The target is the replication initiator A N-terminal domain-containing protein.

Target sequence: MLQLEVINISEYLTTQTPLPPFLPYPRFLLELDLSQTAKMTYVLLLDRATLSQKNLWIDERGFVFVIFTICSLAEQLGRSTVSVSSALKELDAAGLIERRRTRFSSPNHIFVKIPNVE

Starting binder sequence: FNFGFRLPYDDPYIPVNDPEFARFMRKEVKKLKKELKKRGKKSFSEKEVEELYADFLEEMAKRNGLDGNEEAKKLFIKLLVNLILFFAD

All structures described here are predicted, and every effect on binding reflects a computed score of the interface rather than a measurement.

## Glycine at position 17

With glycine in place of Asn17, the binder is superior by the score to the starting design. The loop asparagine has no steady partner, and glycine only grazes target Pro21. The binder shifts, however, gaining backbone hydrogen bonds from Asp10 to target Arg27 and from Pro12 to target Tyr25, while its Asp11 settles against Arg27. Glycine's flexibility may let the preceding strand align with the target. This mutant becomes the template, the best design so far, on which substitutions are made and judged.

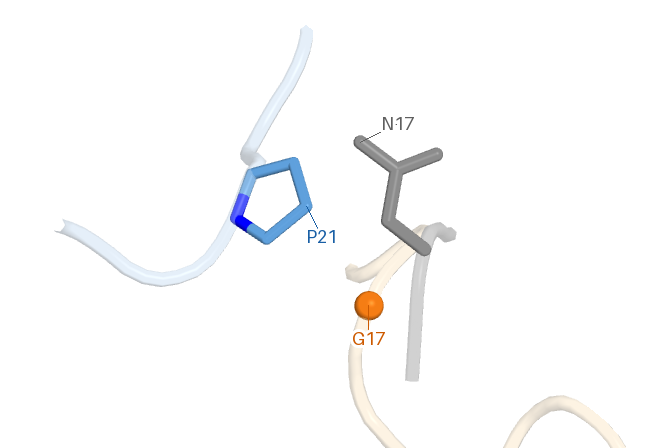
Glycine (orange) in place of Asn17 (gray), with target Pro21 (blue). The close-ups each come from a single predicted structure, whose polar contacts are dashed; only those that persist from model to model count as bonds in the text.

## Phenylalanine at position 12

Phenylalanine in place of Pro12 is superior by the score and is carried forward. This strand position keeps its backbone hydrogen bond with target Tyr25 and now lies against target Arg27 and Leu30, which lose their packing with binder Asp11 and Leu75, respectively. Binder Gly17 also gains a backbone bond with target Pro21. Phenylalanine plausibly suits an extended strand better than proline does.

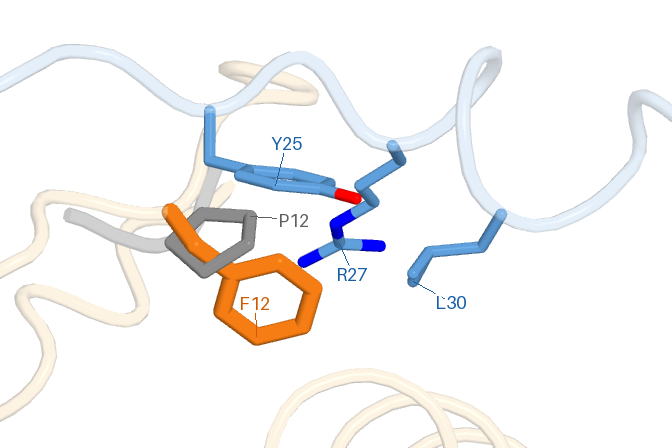
Phenylalanine in place of Pro12, with target Tyr25, Arg27 and Leu30.

## Arginine at position 15

The mutant with arginine in place of Pro15 scores as inferior to the template. The loop proline rests on target Phe22, whereas arginine only brushes target Ile9 and Pro21. As the pose shifts, binder Phe5 reaches target Met40, but the binder strand loses its bond to Tyr25 and contacts with Arg27 and Pro24. Proline's compact ring probably helps hold the strand in position.

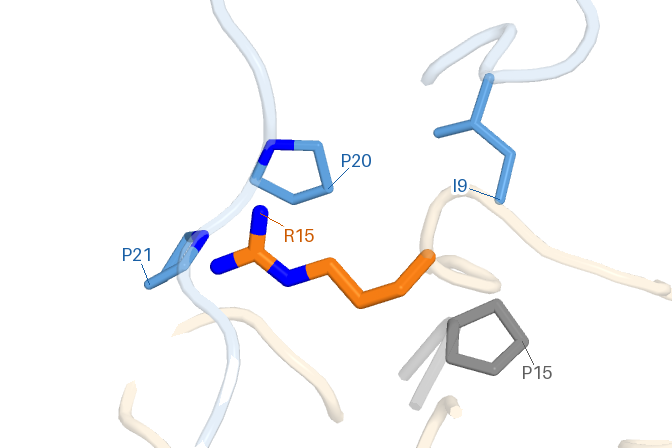
Arginine in place of Pro15, with target Ile9, Pro20 and Pro21, the old binder overlaid on the new pose.

## Leucine at position 78

Leucine in place of Lys78, in the third helix, is inferior by the score. Lysine both lies against target Leu30 and hydrogen-bonds to its backbone. Leucine touches target Leu30 and Glu31 but cannot supply that bond, which may explain why the binder shifts and its Asn82 parts from Leu30.

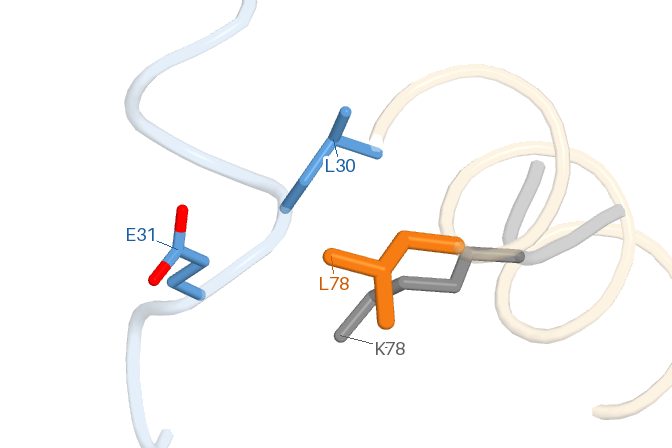
Leucine in place of Lys78, with target Leu30 and Glu31.

## Tryptophan at position 13

By the score, tryptophan in place of Tyr13 gives an inferior mutant. The strand tyrosine sits against target Phe22 and Pro24, while tryptophan finds no lasting contact and the binder adopts a different pose. The larger ring system may not fit this patch.

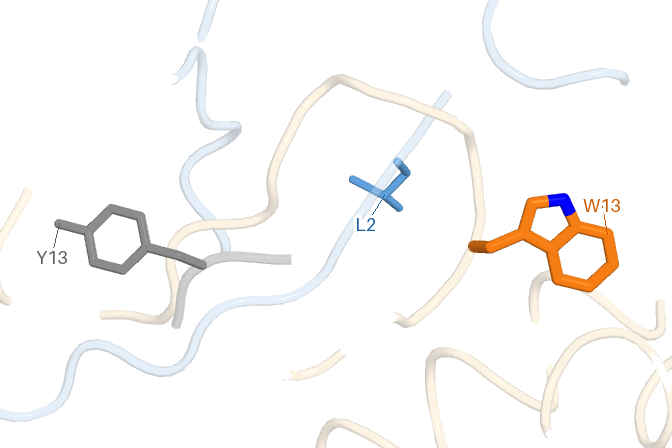
Tryptophan in place of Tyr13, with target Leu2, the old binder overlaid on the new pose.

## Leucine at position 14

Leucine in place of Ile14 leaves the binder inferior by the score. Both residues pair with the backbone of target Leu23 and contact target Tyr25, and leucine also reaches target Met40. The contacts therefore do not explain the decline, although leucine's weaker preference for strands could contribute.

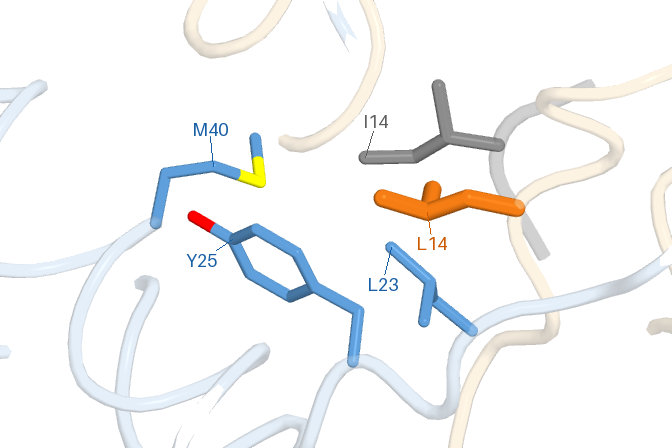
Leucine in place of Ile14, with target Leu23, Tyr25 and Met40.

## Arginine at position 7

The score is essentially unchanged with arginine in place of Leu7, and the template is retained. Neither residue steadily engages the target from this loop. A backbone bond between binder Val16 and target Pro21 disappears without evident cost.

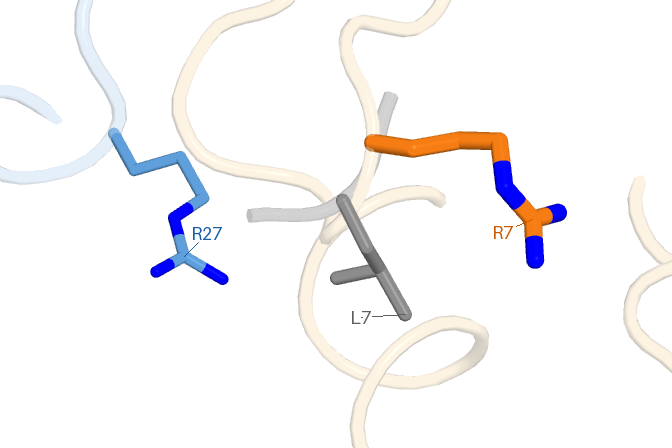
Arginine in place of Leu7, with target Arg27.

## Valine at position 46

Valine in place of Glu46 scores about level with the template and is not adopted. From the second helix, glutamate skims target Gln36 and Lys39, and valine skims only Gln36, so the position seems peripheral. Binder Asn82 loses its contact with target Leu30, apparently to little effect.

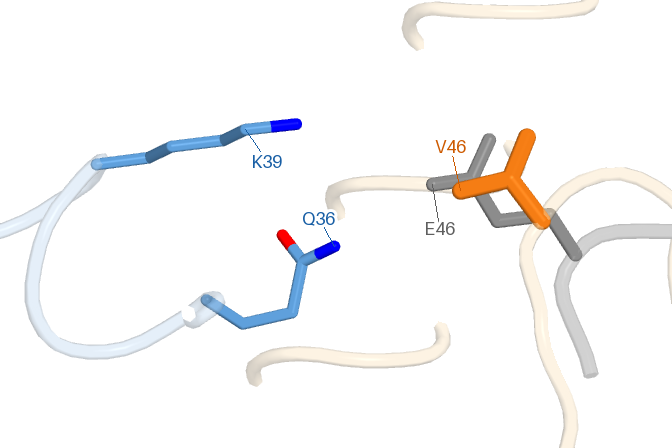
Valine in place of Glu46, with target Gln36 and Lys39.

## Valine at position 14

Valine in place of Ile14 proves inferior by the score. It keeps the backbone bond to target Leu23 and the contact with target Tyr25, and adds packing against Leu23, but the pose shifts and binder Val16 loses its own contact there. Since valine favors strands and leucine matches isoleucine in size, the position appears to need both isoleucine's branching and its bulk.

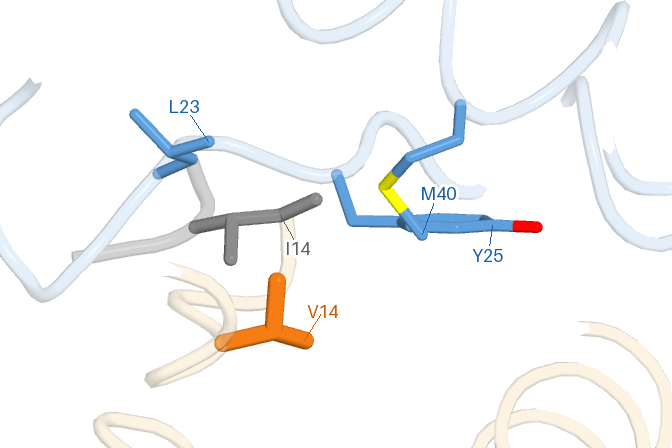
Valine in place of Ile14, with target Leu23, Tyr25 and Met40.

## Histidine at position 82

With histidine in place of Asn82, the mutant is far inferior by the score. This asparagine in the third helix nestles against target Leu30 and Gln36 and hydrogen-bonds to Gln36 and Lys39. Histidine touches all three but bonds only to Lys39, and the shifted binder loses the bond from its Gly17 to target Pro21. The small amide, both donor and acceptor, seems to offer a geometry that the ring cannot reproduce.

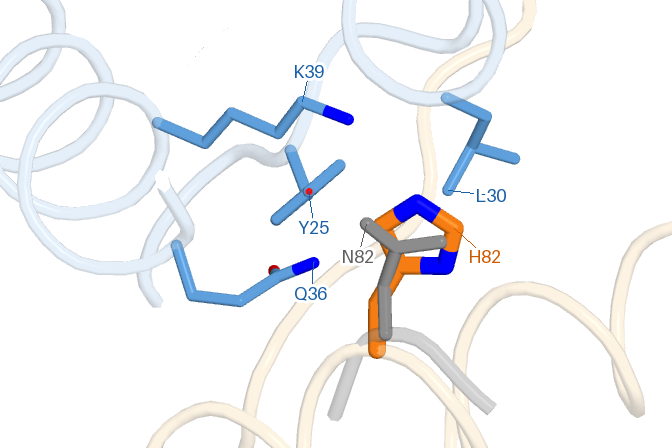
Histidine in place of Asn82, with target Tyr25, Leu30, Gln36 and Lys39.

## Alanine at position 86

Alanine in place of Phe86 scores as greatly inferior to the template. From the third helix, phenylalanine contacts target Gln36, Thr37, Met40, Leu77 and Arg79, with a backbone hydrogen bond to the last. The alanine mutant cannot be placed reliably on the target, suggesting that the ring is an anchor for which a methyl group is too small a replacement.

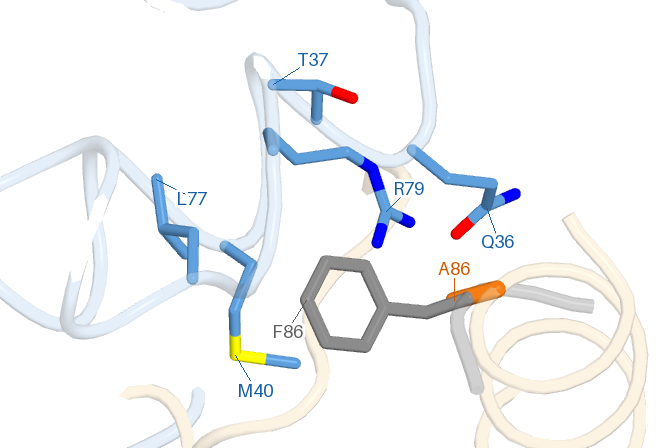
Alanine in place of Phe86, overlaid on the earlier design's pose, with target Gln36, Thr37, Met40, Leu77 and Arg79.

## Lysine at position 82

Lysine in place of Asn82 is far inferior by the score. Whereas asparagine bridges target Gln36 and Lys39, this mutant yields no dependable model of the complex. Lysine is longer, cannot accept a hydrogen bond through its charged side chain and would bring a like charge beside target Lys39, any of which might be responsible.

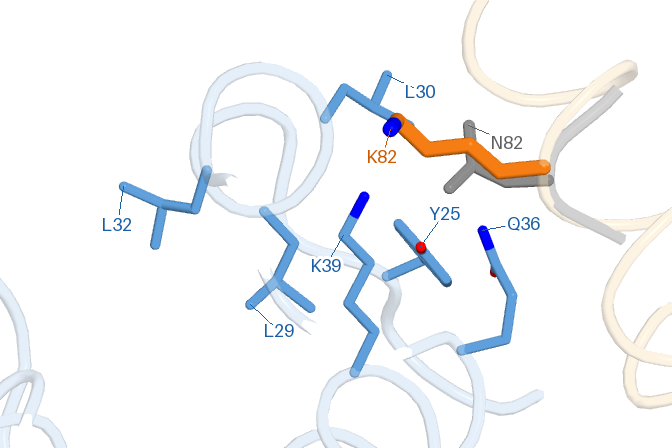
Lysine in place of Asn82, overlaid on the earlier design's pose, with target Tyr25, Leu29, Leu30, Leu32, Gln36 and Lys39.

## Lysine at position 36

The score ranks lysine in place of binder Leu36 as inferior. Neither residue has a steady target contact from the first helix, yet the binder docks differently. Direct contacts offer no explanation, though leucine may support the binder's own fold.

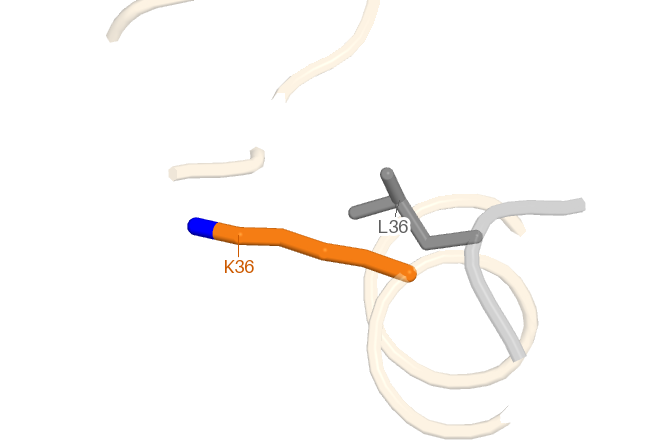
Lysine in place of Leu36, the old binder overlaid on the new pose, with no target residue close enough to draw.

## Tyrosine at position 79

Tyrosine in place of binder Leu79 produces a mutant that is inferior by the score. Like leucine, it meets target Tyr25 and Leu30 from the third helix, and it adds hydrogen bonds to the target backbone at Tyr25 and Arg27. These come with a different pose, so accommodating the bulkier ring probably costs more than the bonds return.

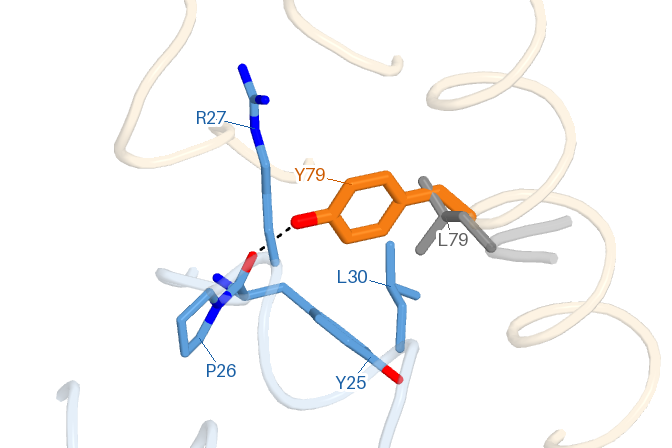
Tyrosine in place of Leu79, with target Tyr25, Pro26, Arg27 and Leu30.

## Isoleucine at position 11

Isoleucine in place of Asp11 is superior by the score, and this mutant becomes the template. The aspartate makes only glancing contact with target Tyr25, Pro26 and Arg27, whereas isoleucine rests against target Pro24. A branched, nonpolar side chain likely suits both the binder's strand and the proline ring opposite.

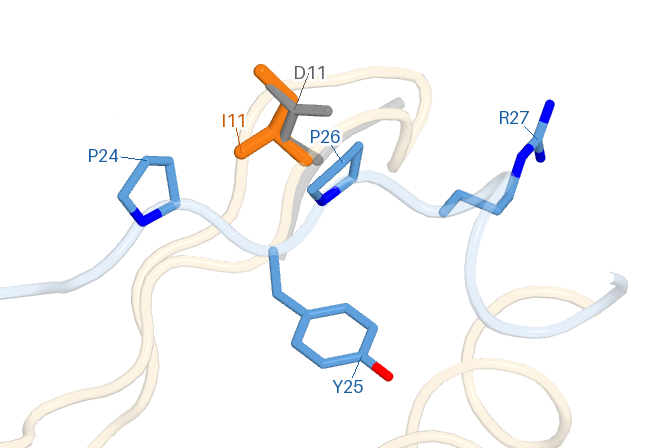
Isoleucine in place of Asp11, with target Pro24, Tyr25, Pro26 and Arg27.

## Glutamine at position 89

Glutamine in place of Asp89 makes little difference to the score and is not kept. The terminal aspartate lies against target Arg79 and forms a salt bridge with it, while glutamine merely grazes target Gln36, Thr37 and Arg79. Either the bridge contributes little, or a new contact between binder Phe87 and target Leu2 may compensate.

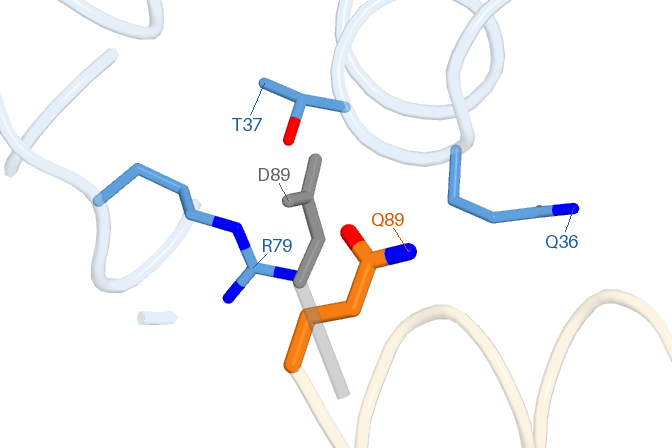
Glutamine in place of Asp89, with target Gln36, Thr37 and Arg79.

## Glutamate at position 24

With glutamate in place of binder Phe24, the mutant scores as superior and takes over as the template. This position in the first helix has no steady target contact before or after, but a salt bridge appears between binder Glu71 and target Arg27. The benefit is presumably indirect, perhaps through an adjustment of the binder's helices.

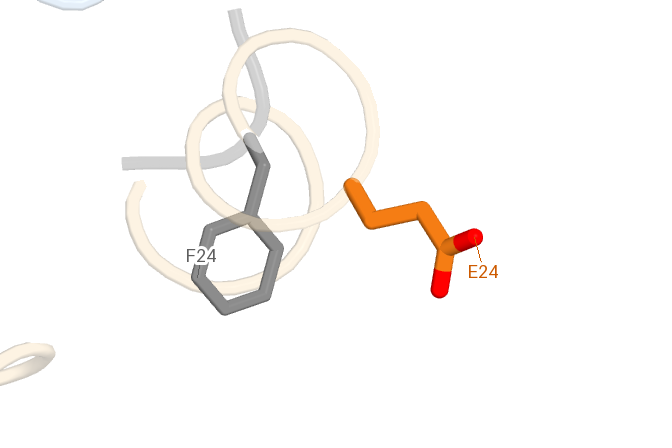
Glutamate in place of Phe24, with no target residue close enough to draw.

## Glutamine at position 28

Glutamine in place of Glu28 is comparable to the template by the score, so glutamate stays. Neither holds a contact with the target from the first helix, and the charge here appears unimportant.

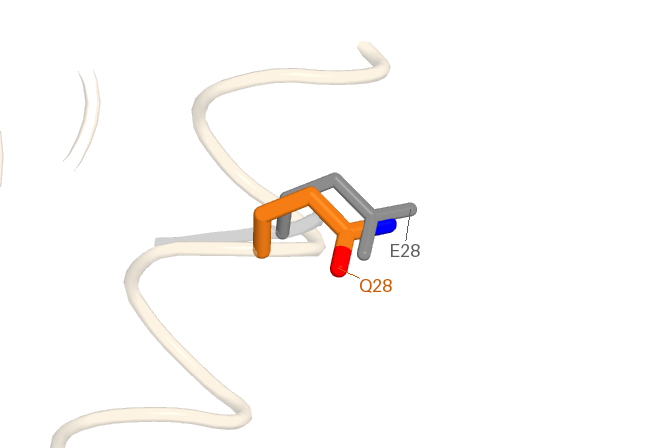
Glutamine in place of Glu28, with no target residue near enough to show.

## Glycine at position 10

Glycine in place of Asp10 is inferior by the score. The strand keeps its backbone bond with target Arg27, and binder Ile11 and Phe12 gain contacts with target Pro26 and Arg27, respectively. However, the salt bridge from binder Glu71 to Arg27 is lost. That loss, or glycine's loosening of the strand, may outweigh the added packing.

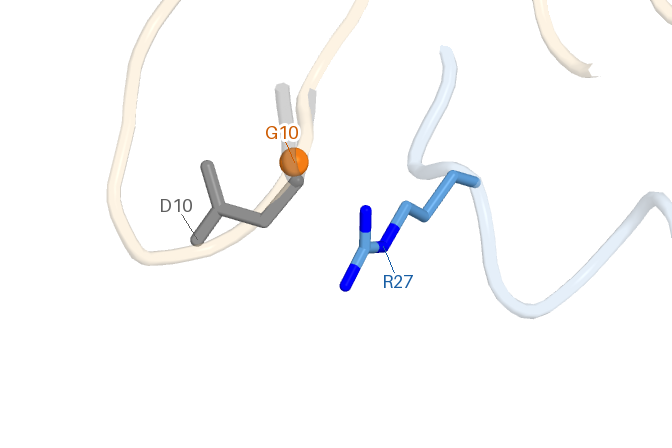
Glycine in place of Asp10, with target Arg27.

## The resulting design and the target's preferences

The best design carries isoleucine in place of Asp11, phenylalanine in place of Pro12, glycine in place of Asn17 and glutamate in place of Phe24. It is far superior to the starting design by the score, and its interface is predicted with confidence.

Final binder sequence: FNFGFRLPYDIFYIPVGDPEFAREMRKEVKKLKKELKKRGKKSFSEKEVEELYADFLEEMAKRNGLDGNEEAKKLFIKLLVNLILFFAD

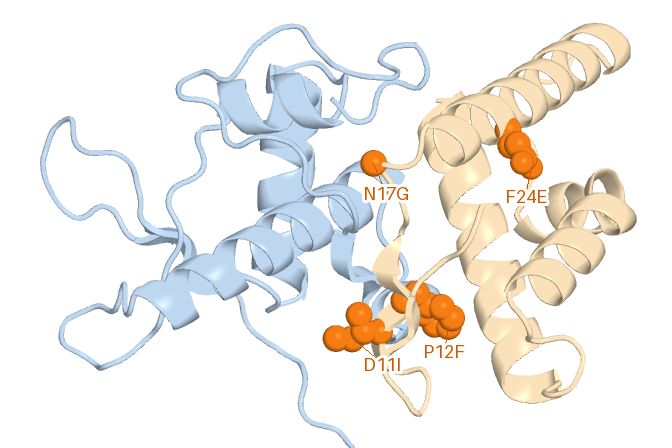
The final complex, with the target in pale blue, the binder in pale orange and side chains that differ from the start as orange spheres.

The predictions favor a binder that engages this target with both a strand and a helix. Binder residues 10 to 17 pair with the target backbone at Arg27, Tyr25, Leu23 and Pro21. Along this stretch, the preferred residues are aspartate over glycine at 10, nonpolar strand formers at 11 and 12, tyrosine at 13 against target Phe22 and Pro24, and isoleucine at 14 against target Tyr25. In the binder's adjoining loop, Pro15 and Val16 cover target Phe22, and glycine is favored at 17.

On the third helix, the predictions depend most on the small amide of Asn82, which bonds to target Gln36 and Lys39, and on the large ring of Phe86, beside target Met40 and Leu77. They also favor binder Lys78 and Leu79 around target Leu30, while binder Glu71 and Leu75 meet target Arg27.

The changes to avoid, according to the predictions, are histidine or lysine at binder position 82, truncation at 86, larger rings at 13 or 79, arginine at 15, leucine at 78 and even close relatives of isoleucine at 14. The substitutions tried at 7, 28, 46 and 89 are tolerated. Positions without target contacts can still matter, since the score prefers glutamate to phenylalanine at 24 and leucine to lysine at 36.